# A nanobody against a Dyadobacter plasmid stabilization protein

The surface this nanobody covers is built from helices and strands of its target, a plasmid stabilization protein from Dyadobacter. Hydrophobic side chains on the helices meet the binder's first variable loop, CDR1. The long third loop, CDR3, lies along the end of the target's first strand and reaches onto the neighboring strands.

Target sequence: MKYEYTNAFIKDVKKSSSEVQSQIKNLIEEIKVVDRLVDIPNVKKMKGFSNAFRIRLGEYRVGVLWEDEKLALARMLHRREIYRYFP

Starting nanobody: QVQLVESGGGLVQPGGSLRLSCAASGSIFFLYDMGWYRQAPGKQRELVAHISSVGSTKYADSVKGRFTISRDNAKNTVYLQMNSLKPEDTAVYYCNERNGGFGRYSGPRDDDYVSWGQGTQVTVSS

Modelled complex:
């Protein structure tokens, strides 16, 4: 699957613990090998948005955008914050 | 603090080959763009090769077809395979890492992130 990152996502991950950073690395390896967005574990569509999804990662959520057959990893935020600041 | 450590430099005859390595200590290496630069005495540091976090590559015209940049995110390492070396390739070679993300959600100042290695000497001489 084609993917890219925003600078905000890189910042979010940089501020997280080494355990969370390792989980993100594993998620990216999973994204590389799947063909469809729906095959990503723990993904759900965000209500009210046609191209925004979130992926559950423990207490965190990875906000992703699906456009032009490419996945953009846009934010990594705590579950309490994702719906406030993403999309 | 990220540290970048280059290795694999040395003395080689014209037409020879070397493989440079740059090991990164940072836990988010897999998110950064990586580059190889070189600086000969009395000259400005110049880009040799660039590889994005997703594997896209760019090369200086002077090295196209002879040099290959690659990366291994499992080992936090970027490589430069240098073939058909010429005396004009003699320089100190530096690796760097930097933000390559696009700006849709970025804050303004973290786009400036860059870190440099200490360099490794490559000498091509008969």
């Amino acid at each position: 699957m084609k993917y890219e990152y925003t600078n905000a996502f890189i910042k979010d991950v940089k501020k997280s613990s080494s355990e969370v950073q390792s989980q993100i690395k594993n998620l990216i390896e999973e994204i590389k090998v799947v063909d469809r967005l729906v095959d990503i574990p723990n993904v759900k569509k965000m209500k009210g948005f046609s191209n925004a999804f979130r992926i559950r990662l423990g207490e965190y959520r990875v906000g992703v955008l699906w456009e032009d057959e490419k996945l953009a990893l846009a934010r990594m935020l705590h579950r309490r914050e994702i719906y406030r600041y993403f999309p | 603090q990220v540290q970048l450590v280059e290795s694999g430099g040395g003395l080689v005859q014209p037409g020879g080959s070397l493989r440079l390595s740059c090991a990164a200590s940072g836990s988010i290496f897999f998110l950064y763009d990586m580059g190889w630069y070189r600086q000969a005495p009395g000259k400005q540091r110049e880009l040799v090769a660039h590889i994005s976090s997703v594997g896209s590559t760019k090369y200086a015209d002077s090295v196209k077809g002879r040099f290959t940049i690659s990366r291994d995110n499992a080992k936090n390492t970027v490589y430069l395979q240098m073939n058909s070396l010429k005396p004009e390739d003699t320089a100190v070679y530096y690796c760097n890492e930097r933000n390559g993300g696009f700006g849709r959600y970025s804050g303004p100042r973290d786009d400036d992130y860059v870190s440099w290695g200490q360099g490794t000497q490559v000498t091509v001489s008969s």

Residues are numbered sequentially along each chain, not by an antibody scheme. All structures and binding effects described here are computed, not measured. Each candidate changes the binder and is compared with the parent, the best design so far.

## The helical patch and the strand face

The first candidate, F30→Y in CDR1, is expected to reduce affinity. In the parent, F30 rests against target I24, K25 and I28. Tyrosine adds only a hydroxyl, which may be costly to bury among these largely nonpolar side chains. The variant cannot be placed reliably on the target, so this reading rests on the parent's contacts.

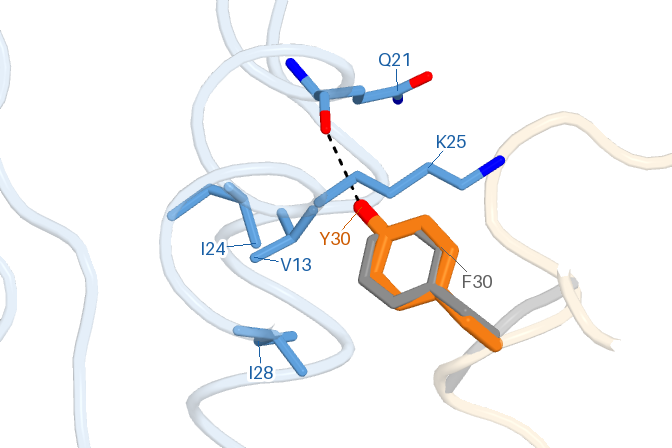
F30→Y beside target I24, K25 and I28, with the old side chain gray, the new one orange and target residues blue. Dashes in these pictures mark polar contacts in a single prediction; the text goes by what most predictions agree on, which may be fewer bonds.

With Y105→T/G107→A in CDR3, the modelled interaction gets weaker. Binder Y105 spans target T6, L65, A74 and F86, while G107 has no steady partner. Threonine is probably too short to cover that area, but the new pose is uncertain and the two effects cannot be separated.

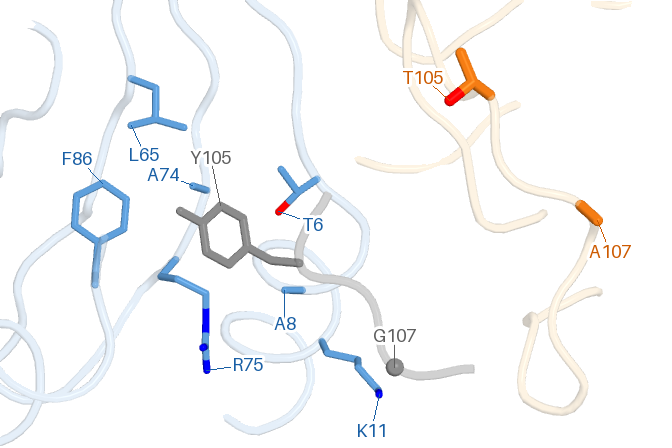
Y105→T/G107→A overlaid on the parent's pose, near target T6, L65, A74 and F86.

F30→V/G107→Q is also expected to reduce affinity, and its placement is unresolved. Valine stays hydrophobic but may not reach target I24 and I28 as the ring does. Losing a flexible CDR3 glycine could contribute too.

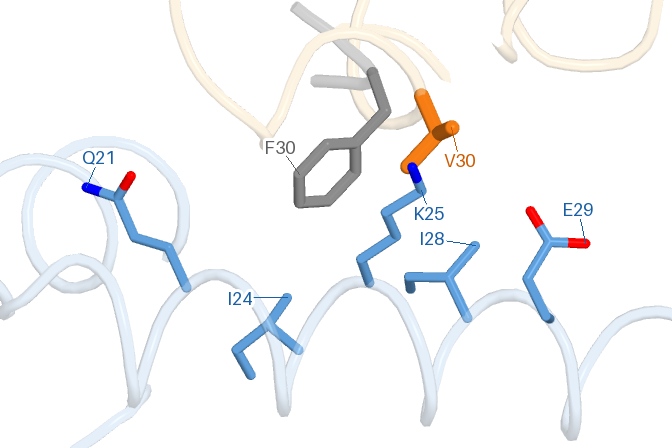
F30→V facing target I24, K25 and I28.

For L31→Q/G101→E, the modelled interaction gets much weaker. In the parent, L31 of CDR1 sits against target Y5, I10 and V13, and the backbone of G101 in CDR3 hydrogen-bonds to target N7. No dependable pose emerges; a polar amide in the hydrophobic cluster and a charged side chain crowding that bond are both plausible causes.

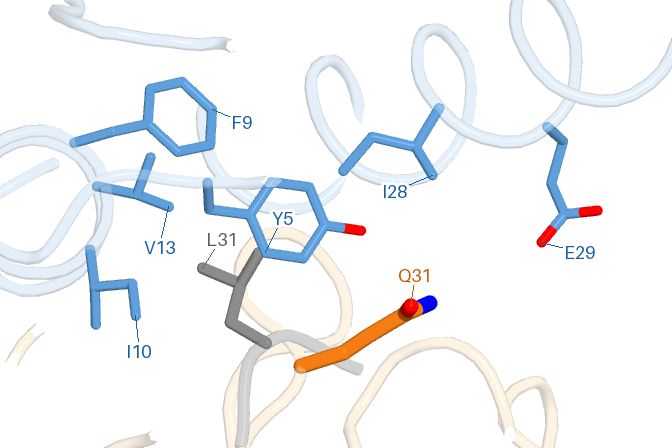
L31→Q overlaid on the parent's pose, among target Y5, F9, I10 and V13.

The CDR1 change S27→I is predicted to reduce affinity. The serine hydrogen-bonds to target Q21, which an isoleucine side chain cannot do. That loss may explain the result, although the variant's own contacts are uncertain.

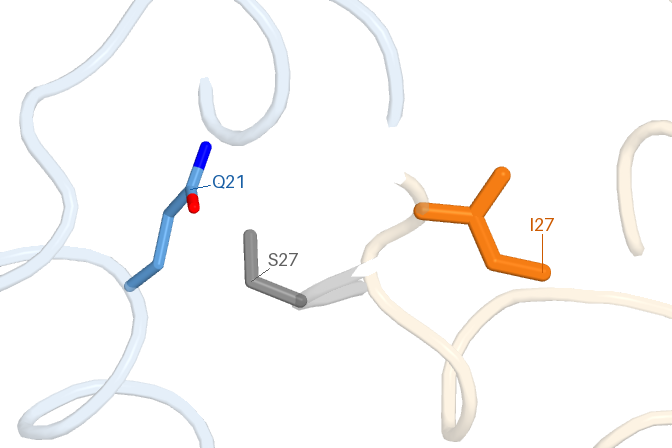
S27→I overlaid on the parent's pose, next to target Q21.

F30→D/N99→V is expected to reduce affinity sharply. Aspartate would bring a charge to hydrophobic target I24 and I28, whereas binder N99 in CDR3 only grazes target N7 and I10. The aspartate is the likelier cause, but a paired change with no settled pose cannot establish this.

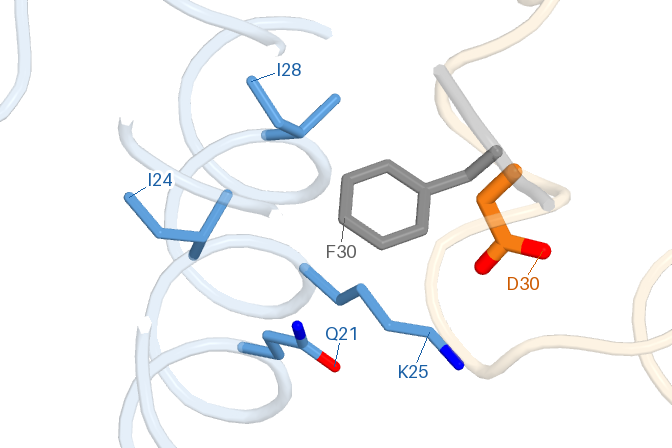
F30→D beside target Q21, I24, K25 and I28.

## CDR3 along the first strand

F102→Y leaves predicted affinity essentially unchanged, so the starting design remains the parent. Binder F102 lies against target E4, Y5 and T6 and forms backbone-to-backbone hydrogen bonds with Y5 and N7. Tyrosine keeps those bonds and adds one to E4, but of the three packing partners it retains only E4. The gain and losses appear to cancel.

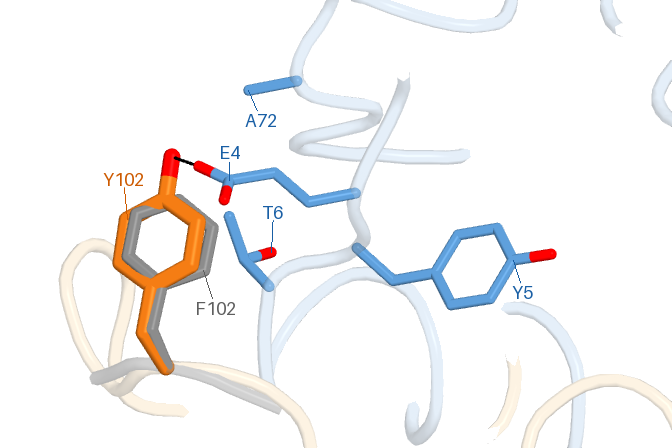
F102→Y alongside target E4, Y5, T6 and A72.

The pair F102→Y/Y105→E makes the modelled interaction weaker. Since F102→Y alone is neutral, the glutamate is probably responsible. The pose is unclear, but a charged group seems a poor substitute for a ring lying on target L65, A74 and F86.

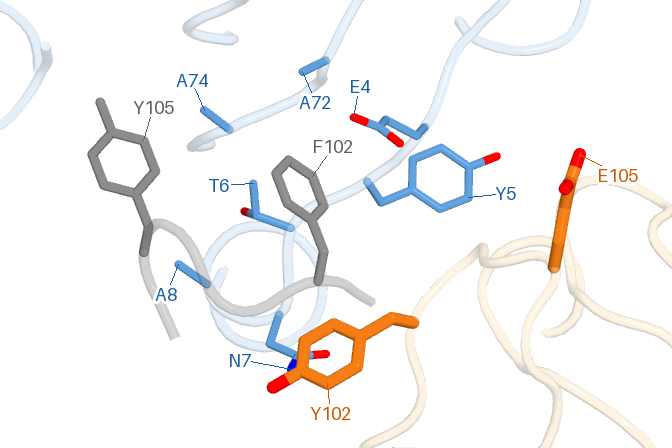
F102→Y/Y105→E overlaid on the parent's pose, near target E4, Y5, T6 and A74.

A large reduction in affinity is expected from G100→L/G103→R. Both binder glycines only brush target N7, and the variant has no reliable placement. Glycine fits tight spaces and permits unusual backbone angles, so bulky replacements may distort the stretch that pairs with the target's backbone.

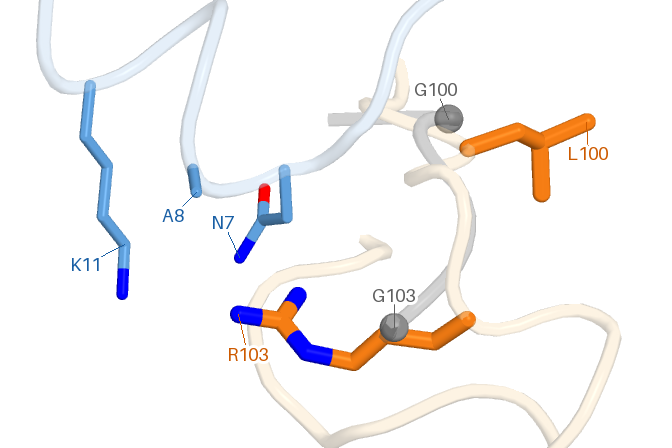
G100→L/G103→R near target N7, A8 and K11.

## CDR1 and CDR3 around the first helix

L31→Y/Y105→L makes the modelled interaction far weaker. Tyrosine may be too large for leucine's place among target Y5, I10 and V13, while leucine may cover less of the strand face than binder Y105. Without a trustworthy pose or either single change, both explanations stay open.

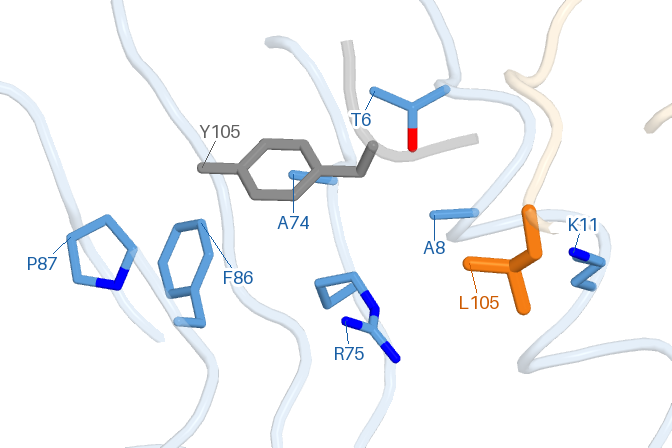
Y105→L overlaid on the parent's pose, near target T6, A74, R75 and F86.

Y32→S/G101→A is expected to reduce affinity greatly. The parent's Y32, in CDR1, makes only glancing contact with target I10 and K14. Even a methyl group at binder position 101 might disturb the backbone bond to target N7, though the new geometry is uncertain and the serine may share responsibility.

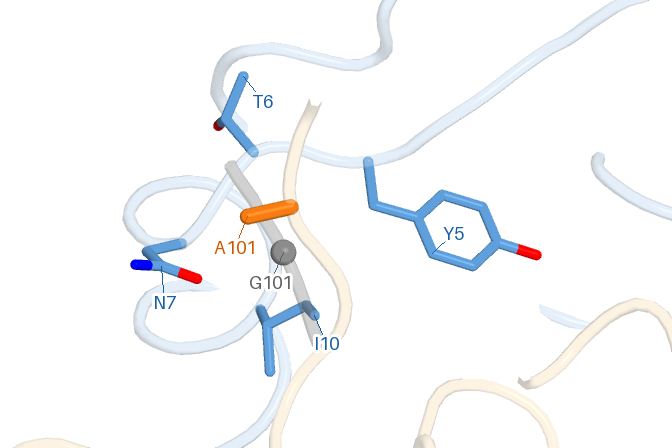
G101→A beside target Y5, T6, N7 and I10.

With Y32→L/N99→F, the modelled interaction gets stronger, and this candidate becomes the parent. Where asparagine hardly reached the surface, F99 packs against target N7, I10, K11 and K14; L32 just skims target I10. Elsewhere, binder Y113 gains contact with target K14, and framework N73 loses its backbone hydrogen bond to target K25. A ring suits isoleucine and the hydrocarbon stems of lysines, which suggests a source for the gain, but neither change is tested alone.

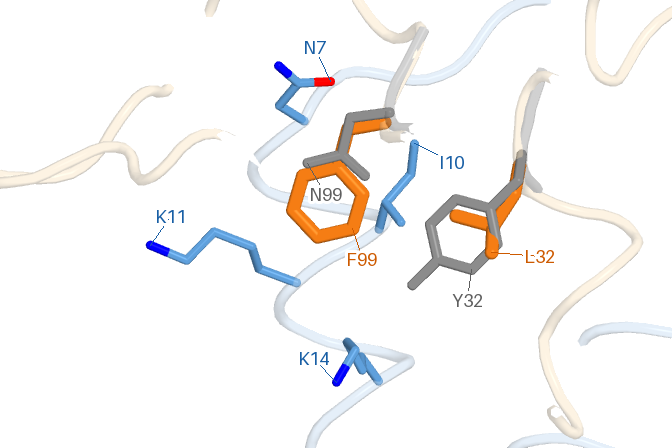
Y32→L/N99→F facing target N7, I10, K11 and K14.

## The CDR3 tip and its flanks

F102→L is expected to enhance affinity and is carried into the parent. The phenylalanine it replaces touches target E4, Y5, T6 and A72. Leucine packs against only E4 and T6, while preserving the backbone bonds to Y5 and N7. These contacts do not explain the gain; the smaller side chain may simply fit with less strain.

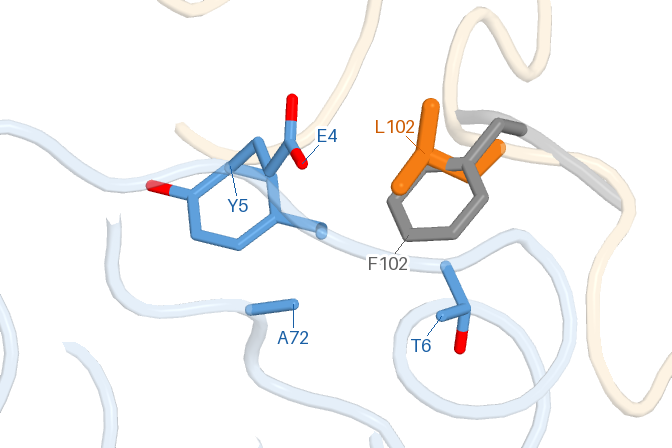
F102→L alongside target E4, Y5, T6 and A72.

The modelled interaction gets weaker with Y113→A, late in CDR3. Alanine loses the tyrosine's contact with target K14, and binder F99 loses its hold on that lysine as well. The two rings may therefore cooperate in holding the flexible side chain in place.

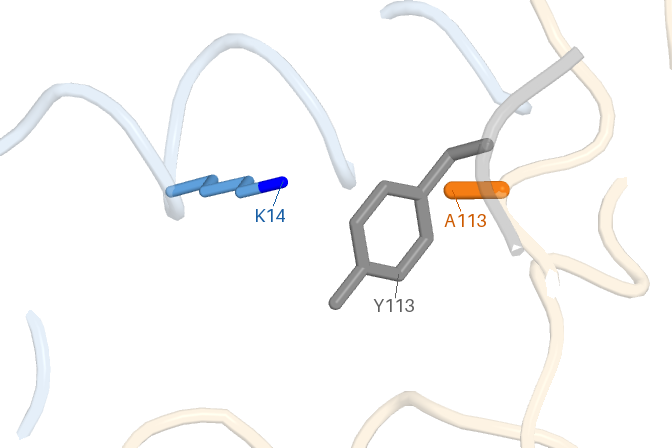
Y113→A next to target K14.

G100→Q is predicted to reduce affinity substantially. Glutamine, like glycine, only brushes target N7, but contacts shift elsewhere. Binder L31, F99 and L102 lose packing against target I10, K14 and E4 respectively, while binder Y105 gains contact with target T6. Such scattered effects suggest that this glycine helps set the loop's shape and how the binder sits.

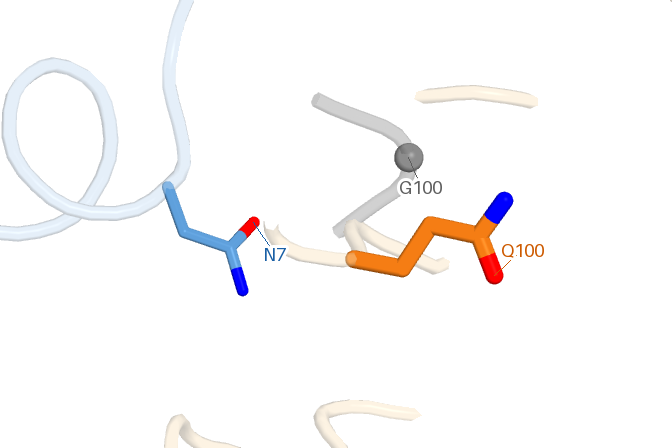
G100→Q next to target N7.

For F99→A/G101→F, the modelled interaction gets much weaker. Alanine removes the ring covering target N7, I10, K11 and K14, and phenylalanine adds bulk where the binder's backbone bonds to N7. Either could be harmful, and no clear pose distinguishes them.

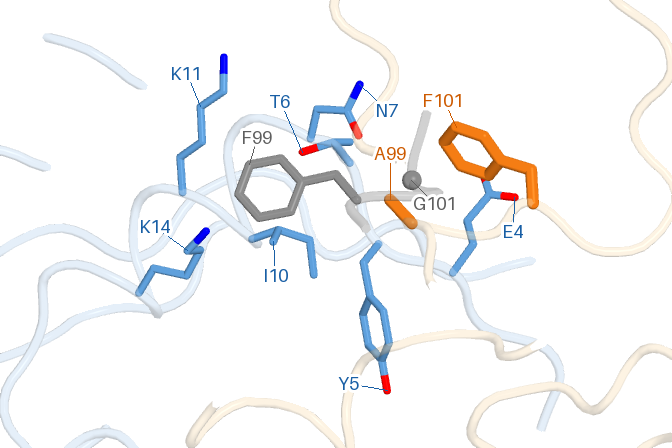
F99→A/G101→F near target Y5, N7, I10, K11 and K14.

## The whole interface

The best design carries Y32→L/N99→F/F102→L. Its modelled interaction is much stronger than that of the starting nanobody, and its interface is predicted with moderate confidence.

Final nanobody: QVQLVESGGGLVQPGGSLRLSCAASGSIFFLLDMGWYRQAPGKQRELVAHISSVGSTKYADSVKGRFTISRDNAKNTVYLQMNSLKPEDTAVYYCNERFGGLGRYSGPRDDDYVSWGQGTQVTVSS

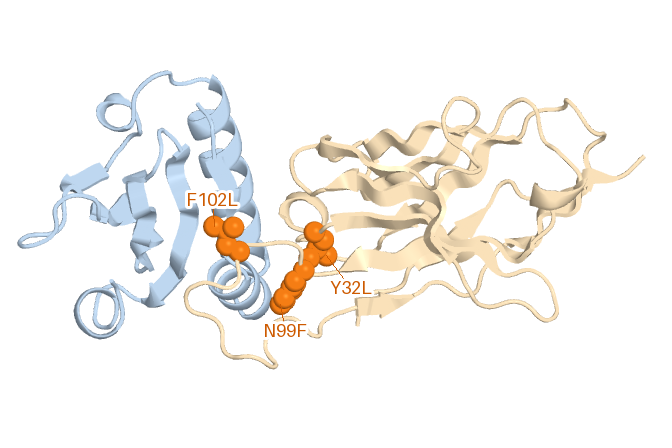
The final complex, with the target pale blue, the binder pale orange and the side chains from Y32→L/N99→F/F102→L as orange spheres.

On the target's helices, the predictions favor hydrophobic side chains of the right size: binder F30 against target I24 and I28, L31 against I10 and V13, and the rings of F99 and Y113 around K14, with F99 accompanied by binder L32. At the rim, they favor a small hydrogen-bonding residue, binder S27, opposite target Q21.

Along the strands, they favor leucine over an aromatic ring at binder position 102, with its backbone bonds intact, and appear to favor a broad ring at 105. Salt bridges from binder R104 to target E67 and binder D110 to target K11 also feature in the final model, though neither is tested.

The predictions argue against a hydroxyl on the ring at binder position 30, and probably against charge at 30 or 105. They also favor keeping the CDR3 glycines at 100, 101 and 103. Only G100 is tested alone, but every candidate that replaces one of them is expected to bind much more weakly.